# A minibinder for a Haloarculaceae response regulator receiver domain

The target is a response regulator receiver domain-containing protein from Haloarculaceae.

Target sequence: MAIEVLVVDEEADVLDITETFLDRQDGLSVTSEMDPERAAERIIDGECDAVVSDLTMPDLNGLELCQRVREAGREVPFFLFTGRDETEIDDSPGKECVTGFVRKGTGTEQYETLAENIRNAVA

Starting binder sequence: MEEERRRFRRDRREVSRALKRFLREYPPDEEEMEAILYIFFGEDRERFAEYLERLLELLERNAGPEFEEEVEDFREVVDRIIREEA

Backbone model:
């Protein structure tokens, strides 16, 4: 059975590209959500096996989303996928709640890394 | 500045729509992937048009006849975006 992955990003076009390339990875079934408040509800309700979330979202950022999910008792693997360098969030509240971090880039290796991390965390 | 950013996001969304259906069936090669990722994750608006033209050139050369309609649809999007920037 495929691992159900929820991708969260407020930019529809970026979300579409991320979903498209991540869904090609072996063993993943990818759906998407543009609204982080809706994403929180879906994650808490158990609608996915893993989360890949953008960090920079104005109303509820990716770290805040992760914190909310953890506060509701969900231990789902949660990965940040962001254009920011990981060192930019080293001092951020809630960094410790995420399972991992992958930087958005212009190479294809980012999706292989995401998929591998997801498979390892769910296994 | 604000209007240019809105147009950029609109153009990028239009590119995304044209590519999404195509990419379900067509696996891009490394050069094509780099162009796509720069279009969506790059930071320089001037190079956006450059990478659109590059991607179109690659797809016209590499995609087979079964993708002819999709490549033509993408060409029309690219041509409109480039024309509006001139």

All structures and binding outcomes here are computed predictions, with no measurements behind them.

## Contacts with the target's acidic patch and Phe21

Introducing R12K and A49S into the binder lowers its predicted affinity, and the mutant has no reliable docked position. In the starting design, binder Arg12 on helix 1 forms salt bridges with target Glu11 and Asp13, while Ala49 on helix 3 makes no steady contact. Lysine keeps the charge but lacks arginine's broad guanidinium group, which may matter here, although either swap could be responsible.

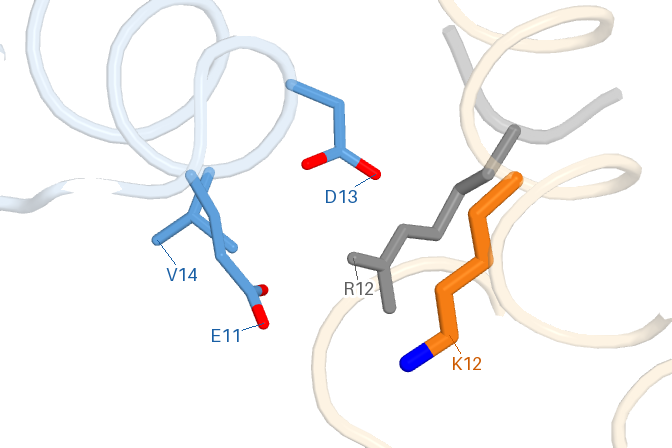
R12K near target Glu11, Asp13 and Val14, with the old side chain in gray, the new one in orange and target residues in blue. Dashes in these pictures mark polar contacts in a single prediction; the text goes by what most predictions agree on, which may be fewer bonds.

The K20E mutant shows essentially unchanged predicted binding. Binder Lys20 on helix 1 lies against target Asp16 and forms a salt bridge with it, whereas glutamate makes no lasting contact. That bridge therefore seems dispensable in this design. The parent sequence, meaning the best so far, keeps its lysine.

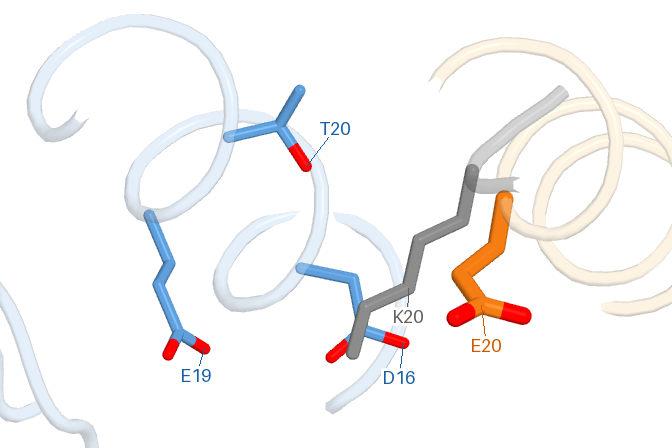
K20E beside target Asp16, Glu19 and Thr20.

Pairing I36M with F40N sharply weakens predicted affinity, leaving no trustworthy model of the complex. On the parent's helix 2, Ile36 rests on target Phe21, and Phe40 covers target Asp13 and Ile17. A small polar asparagine and a flexible methionine probably make a poorer cover for this largely nonpolar surface.

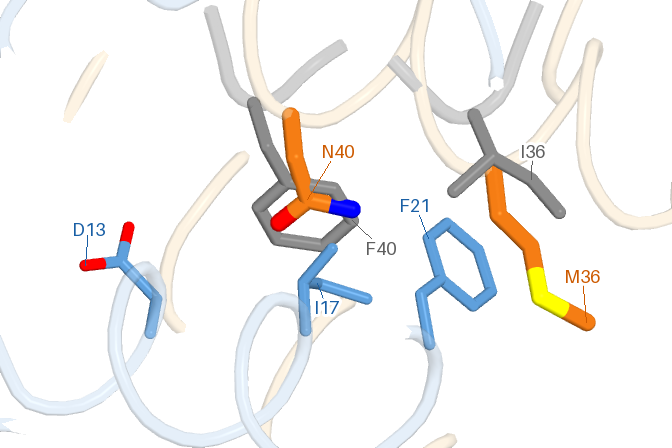
F40N and I36M with target Asp13, Ile17 and Phe21.

For R12Q with L23Y, the short version is likely worse binding, with an uncertain placement on the target. Glutamine cannot form the salt bridges of binder Arg12. Binder Leu23, on the same helix, hydrogen-bonds to target Arg24 through the backbone, and a bulkier tyrosine might disturb that arrangement. The two effects cannot be separated.

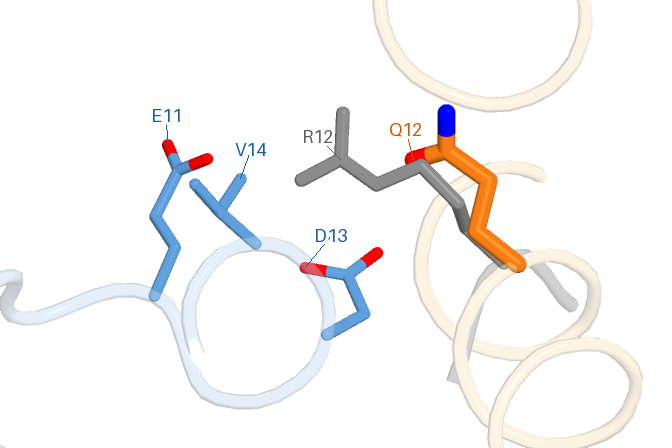
R12Q near target Glu11, Asp13 and Val14.

The likely effect of M33S is that binding gets stronger. Binder Met33 on helix 2 touches target Phe21 and Thr108, and serine keeps only the Phe21 contact. Elsewhere, binder Ser16 gains a hydrogen bond to target Asp16, binder Leu23 meets target Thr20, and binder Pro28 reaches target Phe21. The shorter side chain may let the whole binder settle more snugly. This mutant becomes the parent sequence.

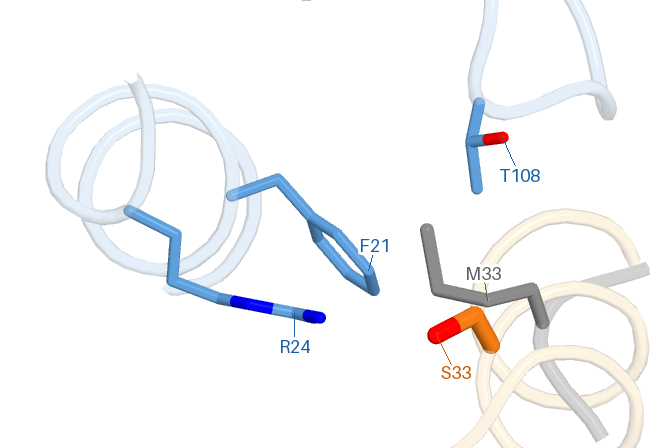
M33S among target Phe21, Arg24 and Thr108.

## The helix faces along target Asp13, Asp16 and Ile17

Under S16H and I36M, the binder's computed affinity moves downward. His16 on helix 1 preserves serine's contact with target Asp13 and its hydrogen bond to target Asp16, and also touches target Ala12. However, Met36 gives up isoleucine's hold on target Ile17 and Phe21, and binder Arg12 and Lys20 lose their salt bridges. Fresh contacts from binder Leu23 and Phe41 to target Ile17 apparently do not compensate.

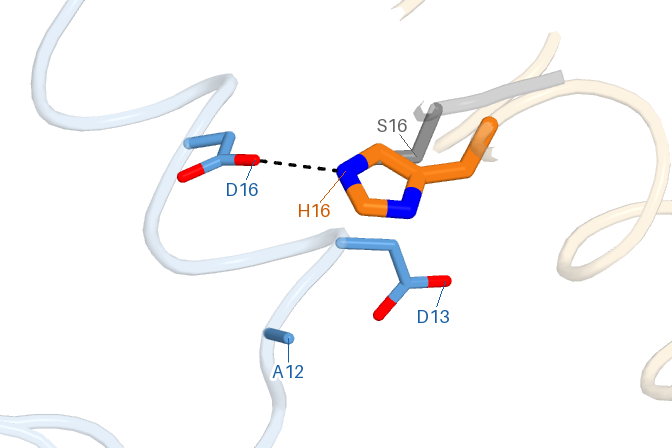
S16H with target Ala12, Asp13 and Asp16.

Introducing R12W and I36T greatly lowers predicted affinity, and no dependable binding mode emerges. Tryptophan removes the charge that pairs binder Arg12 with target Asp13. Threonine puts a hydroxyl where binder Ile36 meets the nonpolar target residues Ile17 and Phe21. Either mismatch could explain the drop.

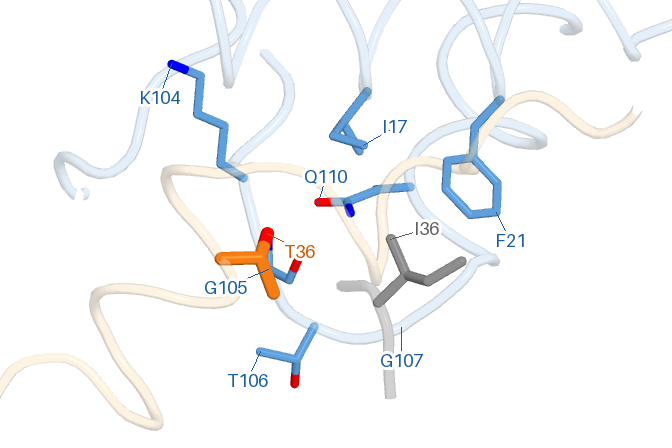
I36T, laid onto the parent's pose, with target Ile17, Phe21, Lys104 through Gly107, and Gln110.

The mutant carrying S16E and K20V shows much poorer predicted binding. Binder Glu16 loses the hydrogen bond to target Asp16 and brings a negative charge close to target Asp13. Binder Val20 touches both aspartates but cannot replace lysine's salt bridge, and the bridge from binder Arg12 disappears too. Since losing Lys20 was tolerated earlier, repulsion at position 16 is a plausible, though unproven, cause.

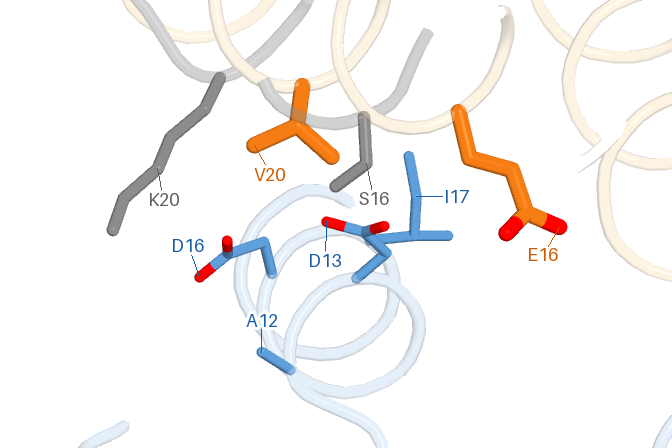
K20V and S16E facing target Ala12, Asp13, Asp16 and Ile17.

Combining L37W with F40L severely weakens predicted affinity, and the mutant cannot be placed with confidence. Binder Leu37 on helix 2 nestles among target Phe21, Thr106, Gly107, Thr108 and Tyr111, a space tryptophan may overfill. Leucine at binder position 40 also offers target Asp13 and Ile17 less surface than phenylalanine does.

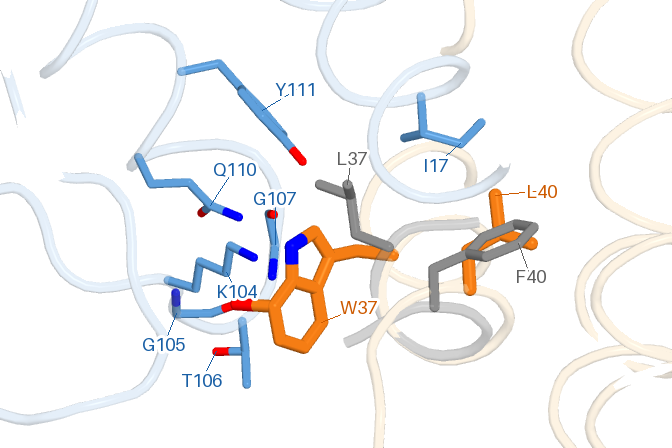
L37W and F40L with target Ile17, Lys104 through Gly107, Gln110 and Tyr111.

## The binder's periphery

The short version for E2P with D44T is likely better binding. Binder position 2, at the start of helix 1, and position 44, in a loop, make no steady target contact before or after, so contacts do not explain the gain. Both swaps remove a negative charge, which might help against an acidic target. Both enter the parent sequence.

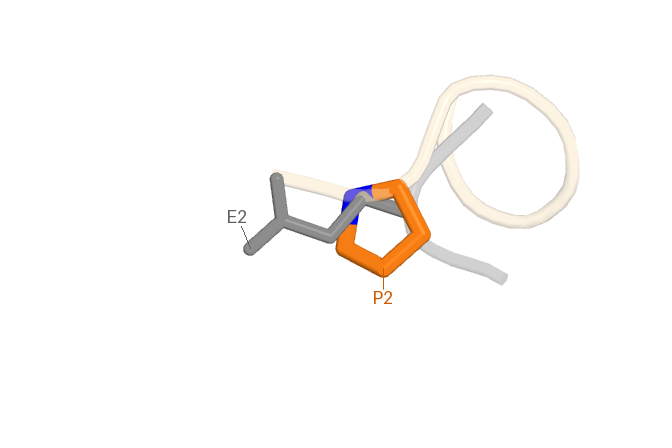
E2P, with the old binder laid onto the new pose and no target residue near enough to draw.

## Binder helix 1 and the target's aspartates

The likely effect of R12K alone is that binding gets much weaker. In the current parent, Arg12 bridges to target Glu11 and Asp13, but lysine only grazes Asp13. Binder Lys20 also lets go of target Asp16, while binder Phe41 picks up target Ile17. Positive charge alone seems insufficient at position 12, where arginine's reach and forked hydrogen-bonding group probably count.

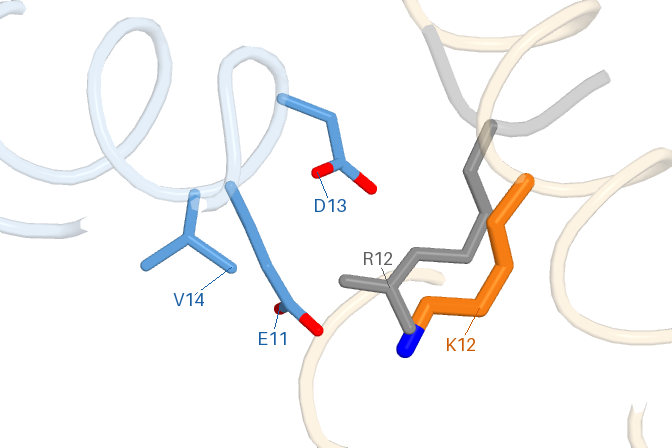
R12K beside target Glu11, Asp13 and Val14.

Under S16A and E50D, predicted affinity falls steeply. Binder Ser16 now lies against target Asp13, Asp16 and Ile17, hydrogen-bonding to Asp16, whereas alanine touches only Asp13. Binder position 50 on helix 3 has no steady contact in either form. The missing hydroxyl is the more obvious suspect, though an indirect effect of E50D remains possible.

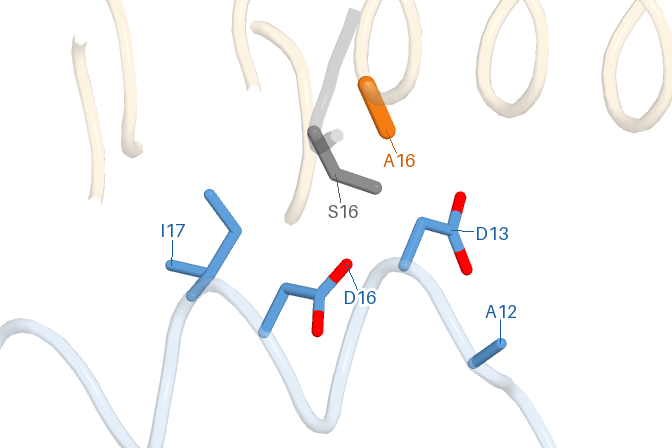
S16A with target Ala12, Asp13, Asp16 and Ile17.

Introducing S16G and Y38E lowers the binder's expected affinity. Gly16 merely brushes target Asp13, losing serine's hydrogen bond, and binder Lys20 no longer bridges to target Asp16. On helix 2, Glu38 still touches target Thr106 as tyrosine does. Glycine's weak helix preference and the added negative charge could both contribute.

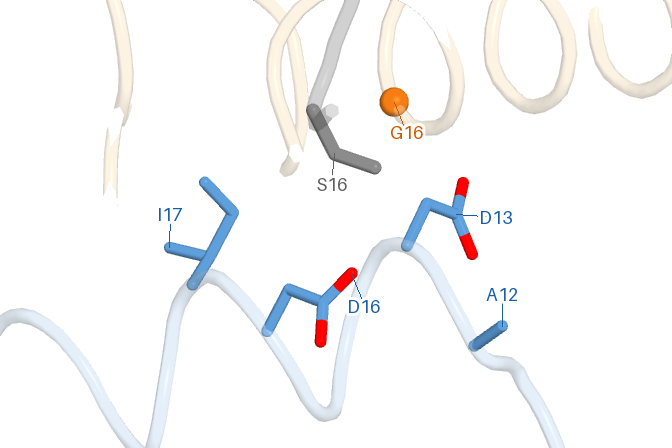
S16G near target Ala12, Asp13, Asp16 and Ile17.

## The binder's connecting loop and helix 2

The P27V mutant shows far poorer predicted binding, with no convincing docked structure. Binder Pro27, in the loop between helices 1 and 2, only skims target Arg24, so direct contact explains little. Proline's rigid backbone may instead hold the two binding helices in register.

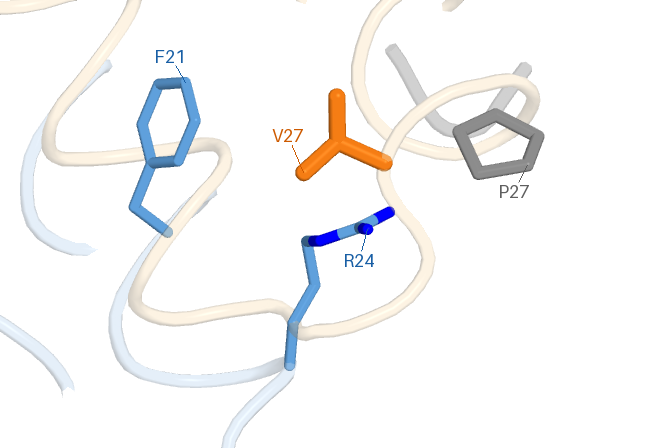
P27V, laid onto the parent's pose, near target Phe21 and Arg24.

Y38H weakens predicted affinity for the target. Binder His38 keeps tyrosine's contact with target Thr106 and even adds a hydrogen bond to it. Binder Phe41 gains target Ile17, but binder Lys20, Leu23 and Ile36 lose their packing against target Asp16, Thr20 and Ile17, respectively. The new bond may come at the cost of the wider fit.

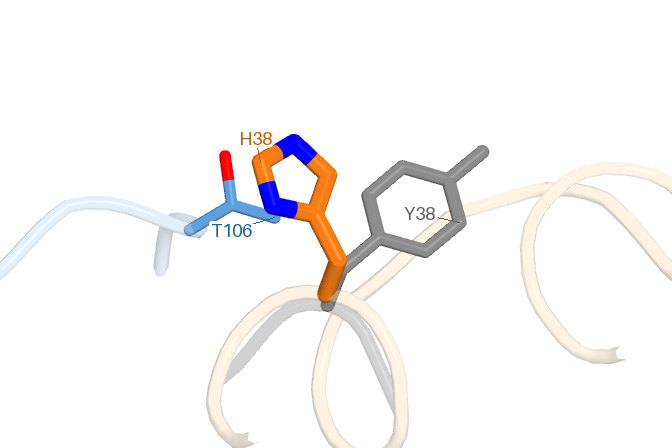
Y38H next to target Thr106.

For L37V, the short version is likely worse binding. Binder Val37 still touches target Phe21, Thr106 and Thr108 but, unlike leucine, falls short of Gly107 and Tyr111. Binder Phe41 gains a contact with target Thr106, yet the shorter valine probably leaves the pocket underfilled.

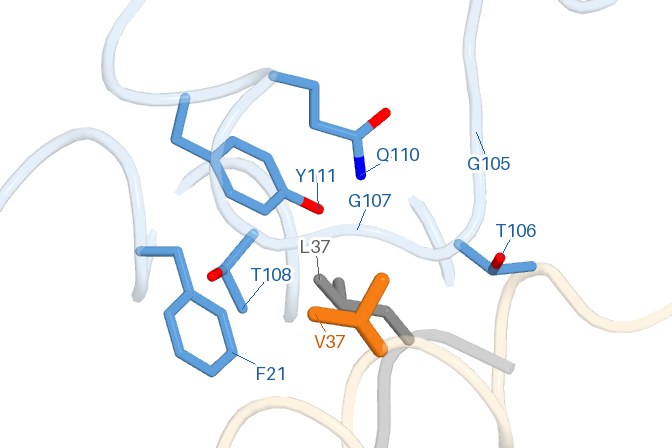
L37V among target Phe21, Gly105 through Thr108, Gln110 and Tyr111.

## The edges of helix 1 and its adjoining loop

The likely effect of M1S with R13V is that binding gets stronger. Binder residue 1 makes no steady target contact in either form. Binder Arg13 on helix 1 only brushes target Ala12 and Asp13, and valine does likewise while also skimming Asp16. Binder Ile36 actually loses target Ile17, so the contacts give no clear reason for the gain. Both swaps carry forward into the parent sequence.

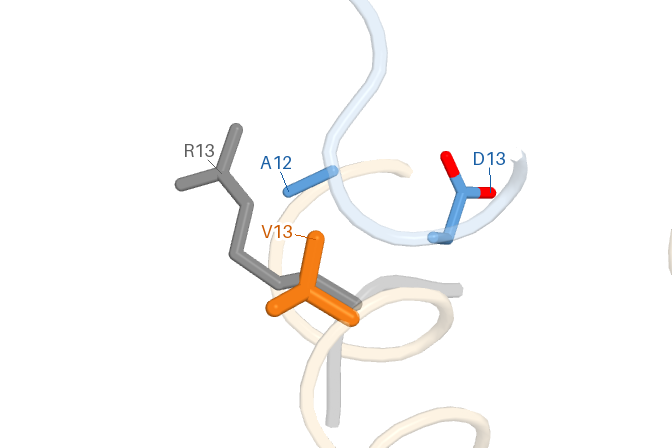
R13V beside target Ala12 and Asp13.

Under S16A and P27V, computed affinity drops sharply and the binder's position becomes uncertain. The mutant lacks both the Ser16 hydroxyl that bonds to target Asp16 and the loop proline near target Arg24. P27V alone had a similar effect earlier, so this says little about alanine.

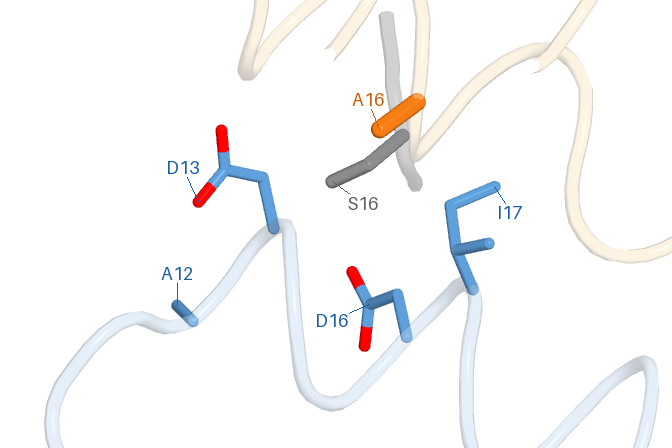
S16A facing target Ala12, Asp13, Asp16 and Ile17.

Introducing L19S into the binder greatly lowers its predicted affinity. Binder Leu19 on helix 1 makes only glancing contact with target Ile17, and serine has no steady contact. Binder Arg12 gains a bridge to target Glu11, but binder Ser16 loses its packing on target Asp16 and Ile17, and binder Lys20 its bridge to target Glu19. Leucine may support the helix and so position its neighbors.

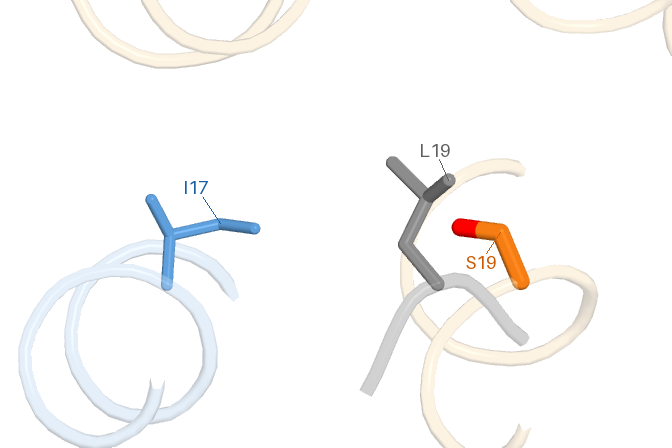
L19S near target Ile17.

## What this target wants

The best design carries M1S, E2P, R13V, M33S and D44T. It is predicted to bind far better than the starting design, with a confidently modelled interface.

Final binder sequence: SPEERRRFRRDRVEVSRALKRFLREYPPDEEESEAILYIFFGETRERFAEYLERLLELLERNAGPEFEEEVEDFREVVDRIIREEA

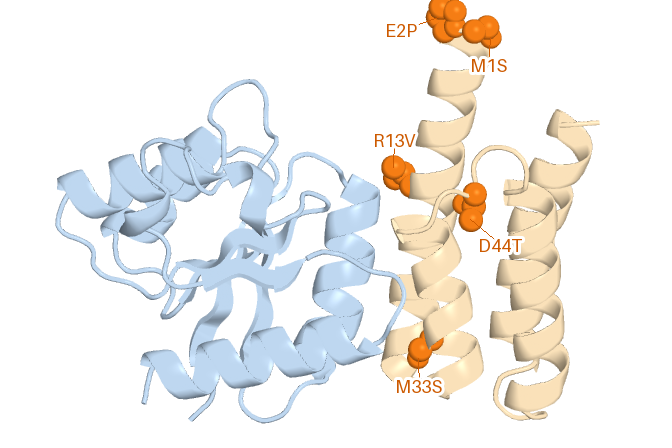
The final complex, with the target in pale blue, the binder in pale orange and side chains that differ from the start as orange spheres.

On binder helix 1, the predictions favor arginine at position 12 to pair with target Asp13, and a small hydrogen-bonding serine at 16 against target Asp16, though Ser16 is never swapped alone. Binder Arg17 and Lys20 add salt bridges to this acidic patch, but the lysine appears less essential. Binder Leu23 meets target Thr20 and Arg24.

On helix 2, they favor a small serine at 33 beside target Phe21, leucine at 37 to reach target Gly107 and Tyr111, and tyrosine at 38 against target Thr106. Binder Ile36 and Phe40 supply nonpolar cover for target Phe21 and Ile17, though they too are only swapped in pairs. Binder Phe41, never varied, rests on target Val14 and Lys104.

The predictions argue against lysine at binder position 12, a shorter side chain at 37 and, more tentatively, acid or bulk at 16 and polar residues at 36 or 40. They also favor keeping binder Leu19 and Pro27, which hardly touch the target but may hold the binding surface in shape.